User: The target is a phage XkdN-like protein from unclassified Veillonella: MAKVTLEQLLEKKLADGFKSVDVPVESLGGEITIVKQPLTTVIRLLDDSGADVTMSERMAQMAELIYTCVPLFKNKELQAKYECAEPYDVVFKVLDDNLGDIETIANAIFGLYGMDDGELLKK

The starting nanobody, numbered sequentially: QVQLQESGGGLVQPGGSLRLSCAASGSISIILLMGWYRQAPGKQREQVATIVLNGSAVYADSVKGRFTISRDNAKNTVYLQMNSLKPEDTAVYYCNAFYKGPGGWFDWSWGQGTQVTVSS

Structure prediction before any mutation:
């Protein structure tokens, strides 16, 4: 196995600087683009170091994750059209509370970080 | 539906070491990440170390270089090796896991906690 070179890492950083994936979303009848964010950002958004989390807080957590990773949802005109009180409200409103589509998008986001396969602590 | 069992806590002198273990069990679950949090008396629970399925780890600044999170796939267990322990590391340490349960919904599971006390 050849050693990794500095040039390979420099080229990798340029390629990874705008890593994105298109995800089919059933309720929208088309694809949306998700964009890779720093891993620490994703972990912080998933992190809940407080008390027990209610279902509504968990749903808001997922909406904020999706909002952070989907450039289309950051559009202010879109948020205004759907009358969003918080920017991430746009996620639930545009997807019409379709939990299956929310799961599909979240899985695609996790896939960018190698978190999406069924390999439960194997080996 | 993921159950977590911590072990390895105890009393140790400053400068000492402990290794915490957290064994995961449950059916029909995909564990996306596991981690350790701690809570000292009168403080909020804080993140200590998190490991994702591919082995990447993130640490709180206060423990970098002293603590190491690792996993053992054969035992479905994650570990926290704690070296150069300080009195400020005294807390209840909780294991948690973020997983995909039956029906495809995402959830967290928490262990019961294990006490770590660093005192002379």
């Amino acid at each position: 196995m050849a050693k990794v070179t500095l040039e390979q890492l420099l080229e990798k950083k340029l390629a990874d600087g705008f890593k994105s994936v298109d995800v089919p979303v059933e309720s929208l009848g088309g694809e949306i683009t998700i964009v890779k964010q720093p891993l620490t950002t994703v972990i912080r958004l998933l992190d809940d170091s407080g008390a027990d989390v209610t279902m509504s807080e968990r749903m808001a957590q997922m909406a904020e994750l999706i909002y952070t990773c989907v450039p289309l949802f950051k559009n202010k005109e879109l948020q205004a059209k759907y009358e969003c009180a918080e920017p991430y409200d746009v996620v639930f409103k545009v997807l019409d509370d379709n939990l299956g589509d929310i799961e599909t998008i979240a899985n695609a986001i996790f896939g960018l970080y190698g978190m999406d396969d069924g390999e439960l602590l194997k080996k | 539906q993921v159950q977590l069992q911590e072990s390895g806590g105890g009393l140790v002198q400053p400068g000492g070491s402990l290794r915490l273990s957290c064994a995961a069990s449950g059916s029909i679950s995909i564990i996306l990440l596991m981690g350790w949090y701690r809570q000292a008396p009168g403080k909020q629970r804080e993140q200590v170390a998190t490991i994702v399925l591919n082995g990447s780890a993130v640490y709180a600044d206060s423990v970098k270089g002293r603590f190491t999170i690792s996993r053992d796939n054969a035992k479905n267990t994650v570990y926290l090796q704690m070296n150069s322990l300080k009195p400020e590391d005294t807390a209840v340490y909780y294991c948690n896991a973020f997983y995909k349960g039956p029906g495809g919904w995402f959830d967290w599971s928490w262990g019961q906690g294990t006490q770590v006390t660093v005192s002379s």

All structures and outcomes here are computed predictions, not laboratory measurements.

The binder's Asn54 hydrogen-bonds to the backbone of target Tyr113, and its Gly104 grazes target Glu103. Verdict on proline in place of Asn54 and tyrosine in place of Gly104?

Model: Predicted detrimental. No reliable binding arrangement emerges, so neither swap can be singled out.

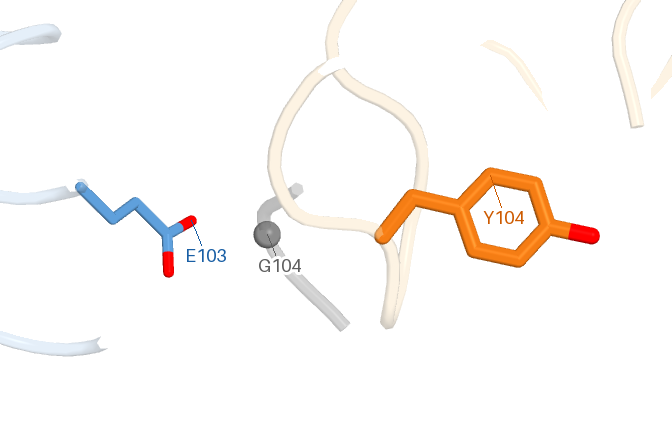
Tyrosine in place of Gly104 near target Glu103, with the old residue gray, the new orange and the target blue. The close-ups each come from a single predicted structure, whose polar contacts are dashed; the text goes by what most predictions agree on, which may be fewer bonds.

User: Would valine in place of Leu32, which rests on target Phe110 and Met115, plus asparagine in place of Gly104, help or hinder?

Model: A predicted hindrance. The binder's placement becomes uncertain; perhaps valine is too short to reach those hydrophobic partners.

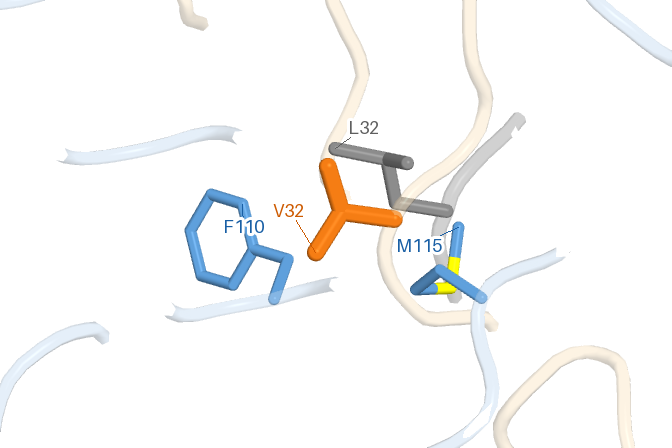
Valine in place of Leu32, with target Phe110 and Met115.

User: What is expected from phenylalanine in place of each of Met34, Leu53 and Trp108? Respectively, they graze target Leu121, lean on Glu119, and contact Leu46 while hydrogen-bonding to its backbone.

Model: Likely improved, making this the current lead. Phe53 lies against target Met115, Asp116 and Asp117, and Phe108 against target Leu46, Asp48 and Arg58; Phe34 makes no lasting contact. Broader packing may explain the gain.

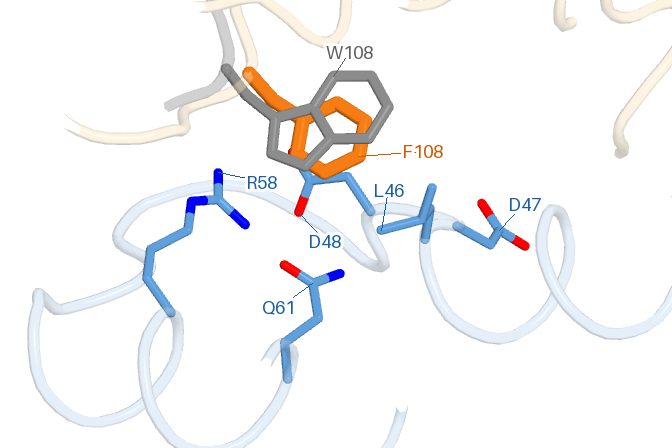
Phenylalanine in place of Trp108, with target Leu46, Asp48 and Arg58.

User: Verdict on proline in place of Ile30, which touches target Asp116 and Asp117, and glycine in place of Phe106, which touches target Glu103 and Phe110?

Model: Predicted strongly detrimental, with no convincing fit. Removing the ring could leave a hydrophobic gap, and proline could distort CDR1.

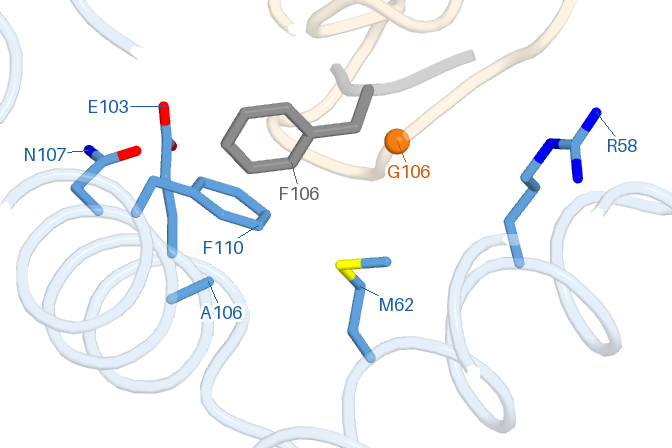
Glycine in place of Phe106, overlaid on the earlier pose near target Glu103 and Phe110.

User: Help or hindrance: glutamate in place of Gly101, which lacks steady contact, and phenylalanine in place of Trp105, which meets target Met55, Ile102 and Glu103?

Model: A predicted help, and both carry forward. Glu101 has no steady partner either, but Phe105 meets target Met59, Met62 and Glu103, while binder Phe106 gains target Met62 and Ala106. The smaller ring may seat CDR3 better against these helices.

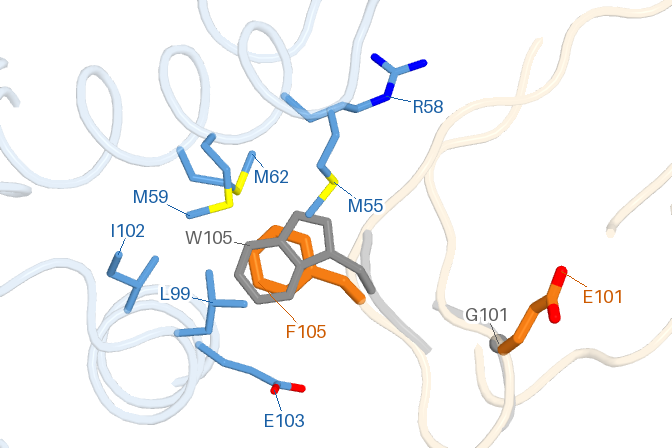
Phenylalanine in place of Trp105 and glutamate in place of Gly101, with target Met59, Met62 and Glu103.

User: What should I expect from isoleucine in place of Phe53, arginine in place of Gly104 and phenylalanine in place of Asp107? The originals respectively cover target Met115 through Asp117, brush Glu103 and salt-bridge to Arg58.

Model: Likely much impaired, without a dependable modelled complex. Losing the ring and the charge pair could both matter.

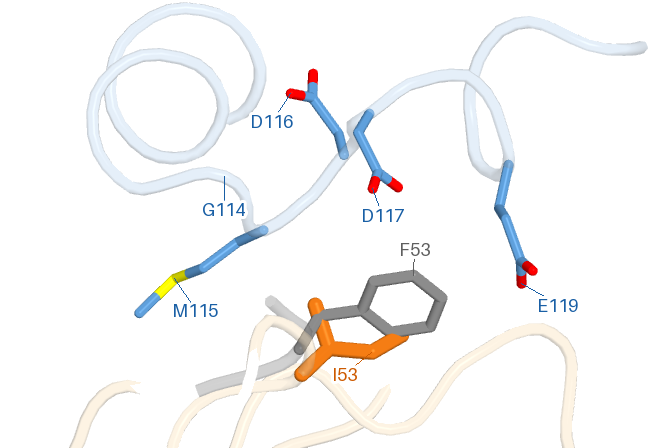
Isoleucine in place of Phe53, with target Met115, Asp116 and Asp117.

User: Verdict on tryptophan in place of Phe108, which contacts target Leu46, Asp48 and Arg58?

Model: Predicted neutral, so phenylalanine stays. Tryptophan keeps those partners and adds a hydrogen bond to target Gln61. Either ring seems adequate, suggesting the third step's gain came from its other swaps.

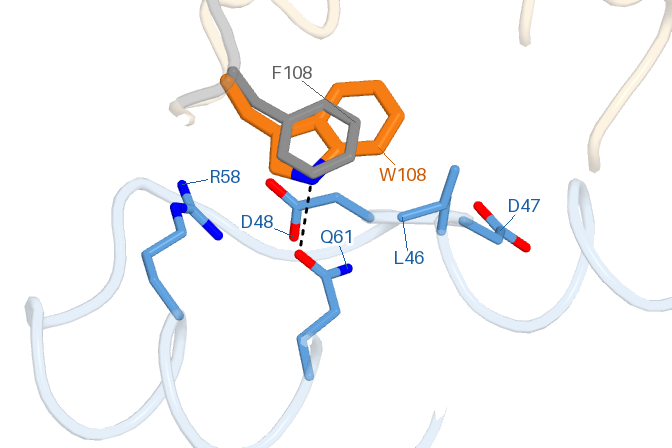
Tryptophan in place of Phe108, with target Leu46, Arg58 and Gln61.

User: Binder Lys100 salt-bridges to target Glu103, and Phe106 contacts target Met62, Glu103, Ala106 and Phe110. Would valine in place of Lys100 and proline in place of Phe106 help or hinder?

Model: A large predicted hindrance, leaving no trustworthy placement. A charge and a ring vanish together, and proline may also bend the loop.

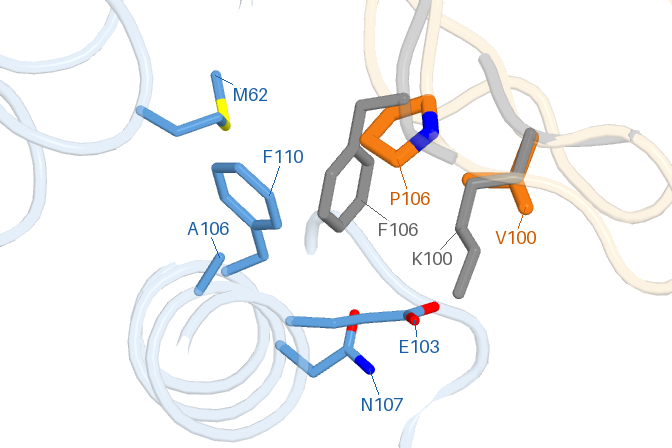
Proline in place of Phe106 and valine in place of Lys100, overlaid on the earlier pose near target Glu103 and Phe110.

User: What is expected from lysine in place of Leu32, which rests on target Phe110 and Met115?

Model: Likely much improved, and it becomes the current lead. Lys32 keeps both contacts and adds a salt bridge to target Asp116. Its long carbon chain apparently does leucine's job while its charged tip reaches the acidic loop. Elsewhere, binder Leu33 gains target Ile43, and binder Tyr37 gains target Asp48.

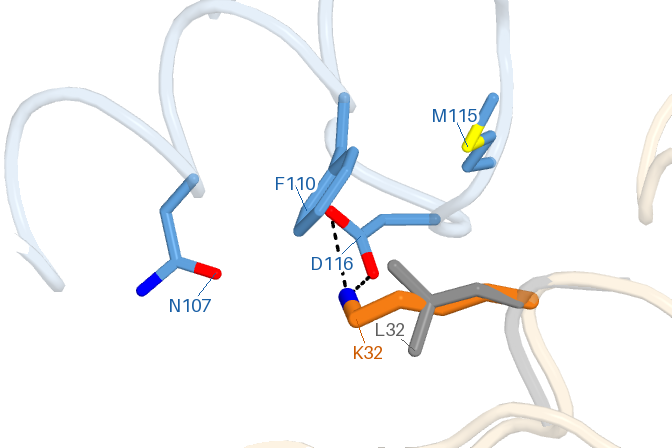
Lysine in place of Leu32, with target Phe110, Met115 and Asp116.

User: Verdict on lysine in place of Val52, which sits against target Leu39 and Met115?

Model: Predicted strongly detrimental. The binder finds no clear seat, plausibly because this hydrophobic spot cannot accommodate a long, charged side chain.

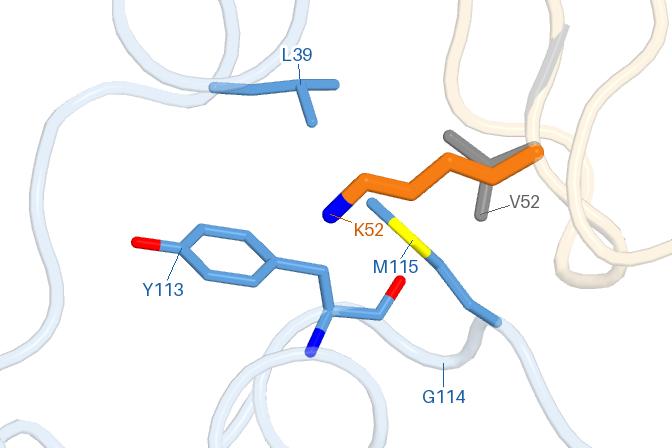
Lysine in place of Val52, overlaid on the earlier pose near target Leu39 and Met115.

User: Binder Leu33 touches target Ile43, Leu46 and Met115; Asn54 hydrogen-bonds to the target backbone at Tyr113 and Gly114. Help or hindrance: aspartate in place of Leu33 and phenylalanine in place of Asn54?

Model: A large predicted hindrance, with the binding geometry unresolved. Aspartate may bury a charge among hydrophobic residues, and phenylalanine cannot supply asparagine's side-chain hydrogen bond.

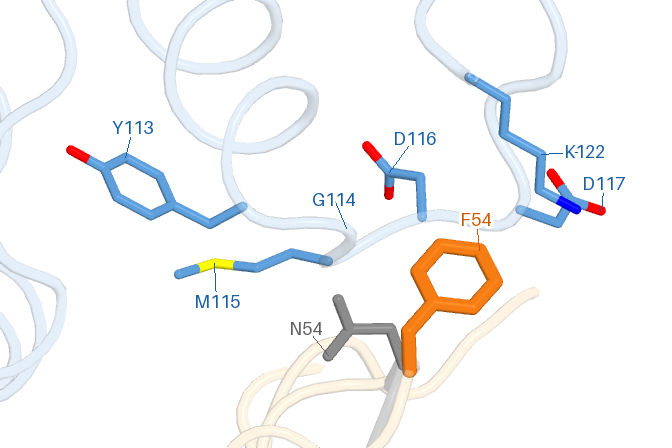
Phenylalanine in place of Asn54, overlaid on the earlier pose near target Tyr113 and Gly114.

User: What should I expect from threonine in place of Phe105, now nestled among target Met55, Arg58, Met59, Met62, Leu99 and Ile102?

Model: Likely much impaired. Thr105 merely brushes target Arg58, and binder Leu33 and Tyr37 lose contacts too. A small polar side chain apparently cannot fill this largely hydrophobic pocket.

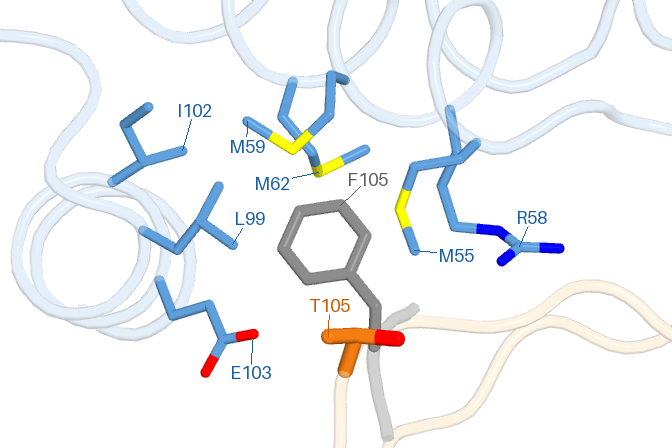
Threonine in place of Phe105, with target Met55, Arg58, Met59 and Met62.

User: Verdict on tyrosine in place of Ile30, isoleucine in place of Leu33 and methionine in place of Phe98? On the target, the first touches Asp116 and Asp117; the second Ile43, Leu46 and Met115; the third Leu46, Met62 and Phe110.

Model: Predicted strongly detrimental. Tyr30 only skims target Met115 and Asp117, Ile33 loses target Leu46, and Met98 loses target Met62. These packing losses may add up.

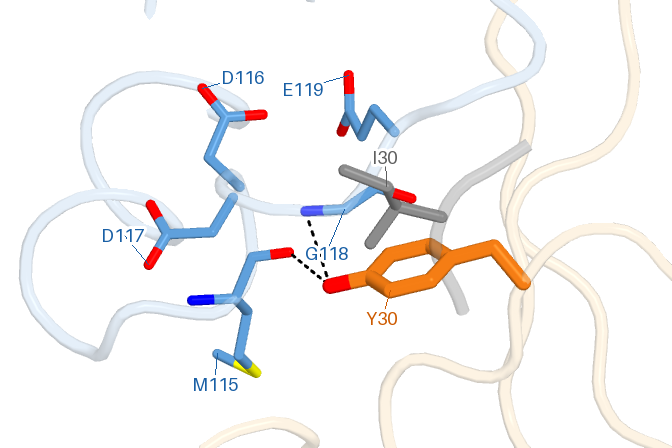
Tyrosine in place of Ile30, with target Met115, Asp116 and Asp117.

User: Would tyrosine in place of Phe108, still against target Leu46, Asp48 and Arg58, help or hinder?

Model: Neither, really, as predicted; phenylalanine stays. Tyrosine rests on target Asp48 and Arg58 and hydrogen-bonds to Gln61 and the Leu46 backbone. Those bonds may only repay the cost of shedding water.

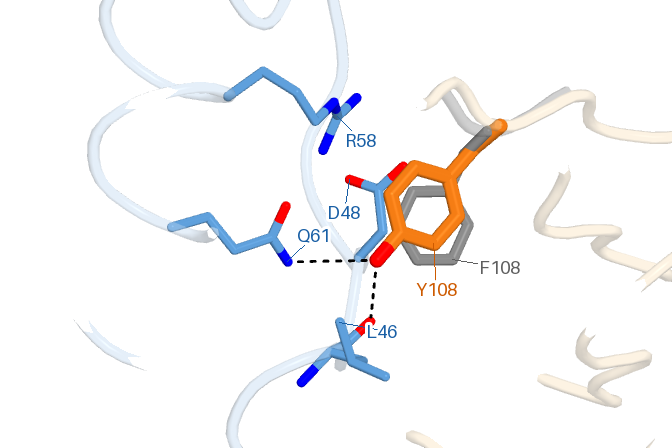
Tyrosine in place of Phe108, with target Leu46, Asp48, Arg58 and Gln61.

User: What is expected from leucine in place of Phe105, in the methionine-rich pocket, and tyrosine in place of Phe106, whose target partners include Met62, Ala106 and Phe110?

Model: Likely much impaired, with no credible arrangement to inspect. Leucine may underfill the pocket, or tyrosine's hydroxyl may fit poorly.

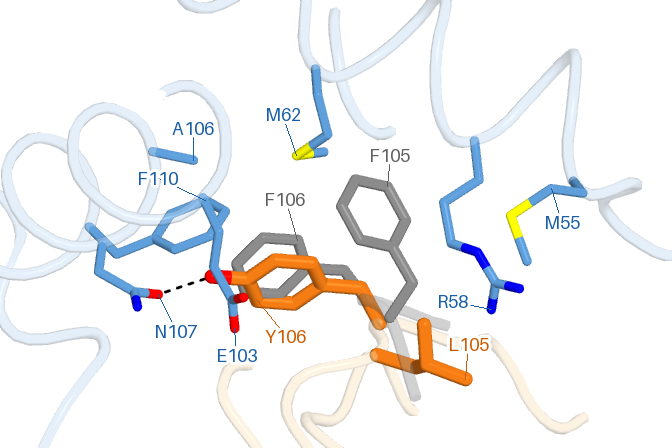
Leucine in place of Phe105 and tyrosine in place of Phe106, with target Met55, Met62 and Phe110.

User: Verdict on isoleucine in place of Leu33, against target Ile43, Leu46 and Met115, and threonine in place of Asn54, hydrogen-bonded to target Tyr113 and Gly114?

Model: Predicted strongly detrimental. Ile33 loses target Ile43, Thr54 bonds to target Gly114 but not Tyr113, and binder Val52 loses target Leu39. Both newcomers branch close to the backbone, which may disturb the fit.

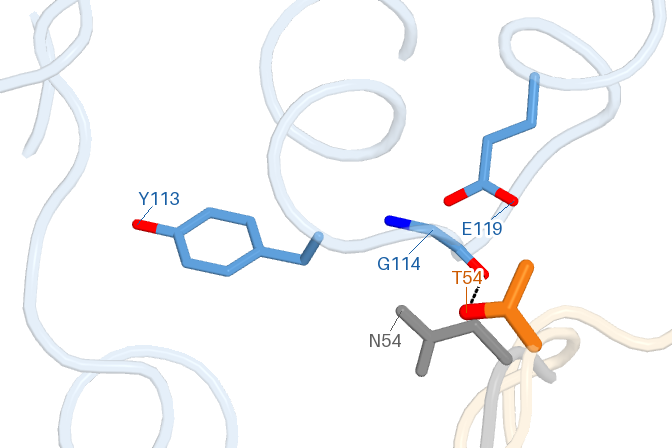
Threonine in place of Asn54, with target Tyr113 and Gly114.

User: Which design comes out ahead, and what does this target want?

Model: The ninth step's design, predicted to be far better than the start, carries Lys32, Phe34, Phe53, Glu101, Phe105 and Phe108: QVQLQESGGGLVQPGGSLRLSCAASGSISIIKLFGWYRQAPGKQREQVATIVFNGSAVYADSVKGRFTISRDNAKNTVYLQMNSLKPEDTAVYYCNAFYKEPGGFFDFSWGQGTQVTVSS

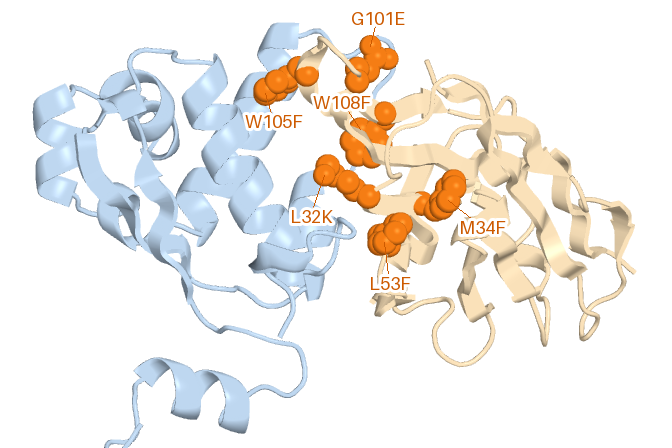
The final complex, with the target pale blue, the binder pale orange and changed side chains as orange spheres.

The predictions favor hydrophobic packing on the target's helices: phenylalanines at binder positions 98, 105 and 106, leucine at 33 and valine at 52. Single swaps support 105 and 52; the others rest on contacts and combined swaps. At 108, phenylalanine, tryptophan and tyrosine serve comparably.

Along the target's Gly114 to Asp117 loop, they favor binder Lys32 most clearly, since it combines packing with a salt bridge, alongside Ile30, Phe53 and hydrogen-bonding Asn54. Binder Asp107 complements target Arg58, and framework Tyr37 hydrogen-bonds to target Asp47 and Asp48.

They disfavor charges in hydrophobic spots without an opposite charge in reach, and small side chains replacing the CDR3 rings. Every variant introducing proline or replacing binder Asn54 or Gly104 also fares worse, though always alongside other swaps.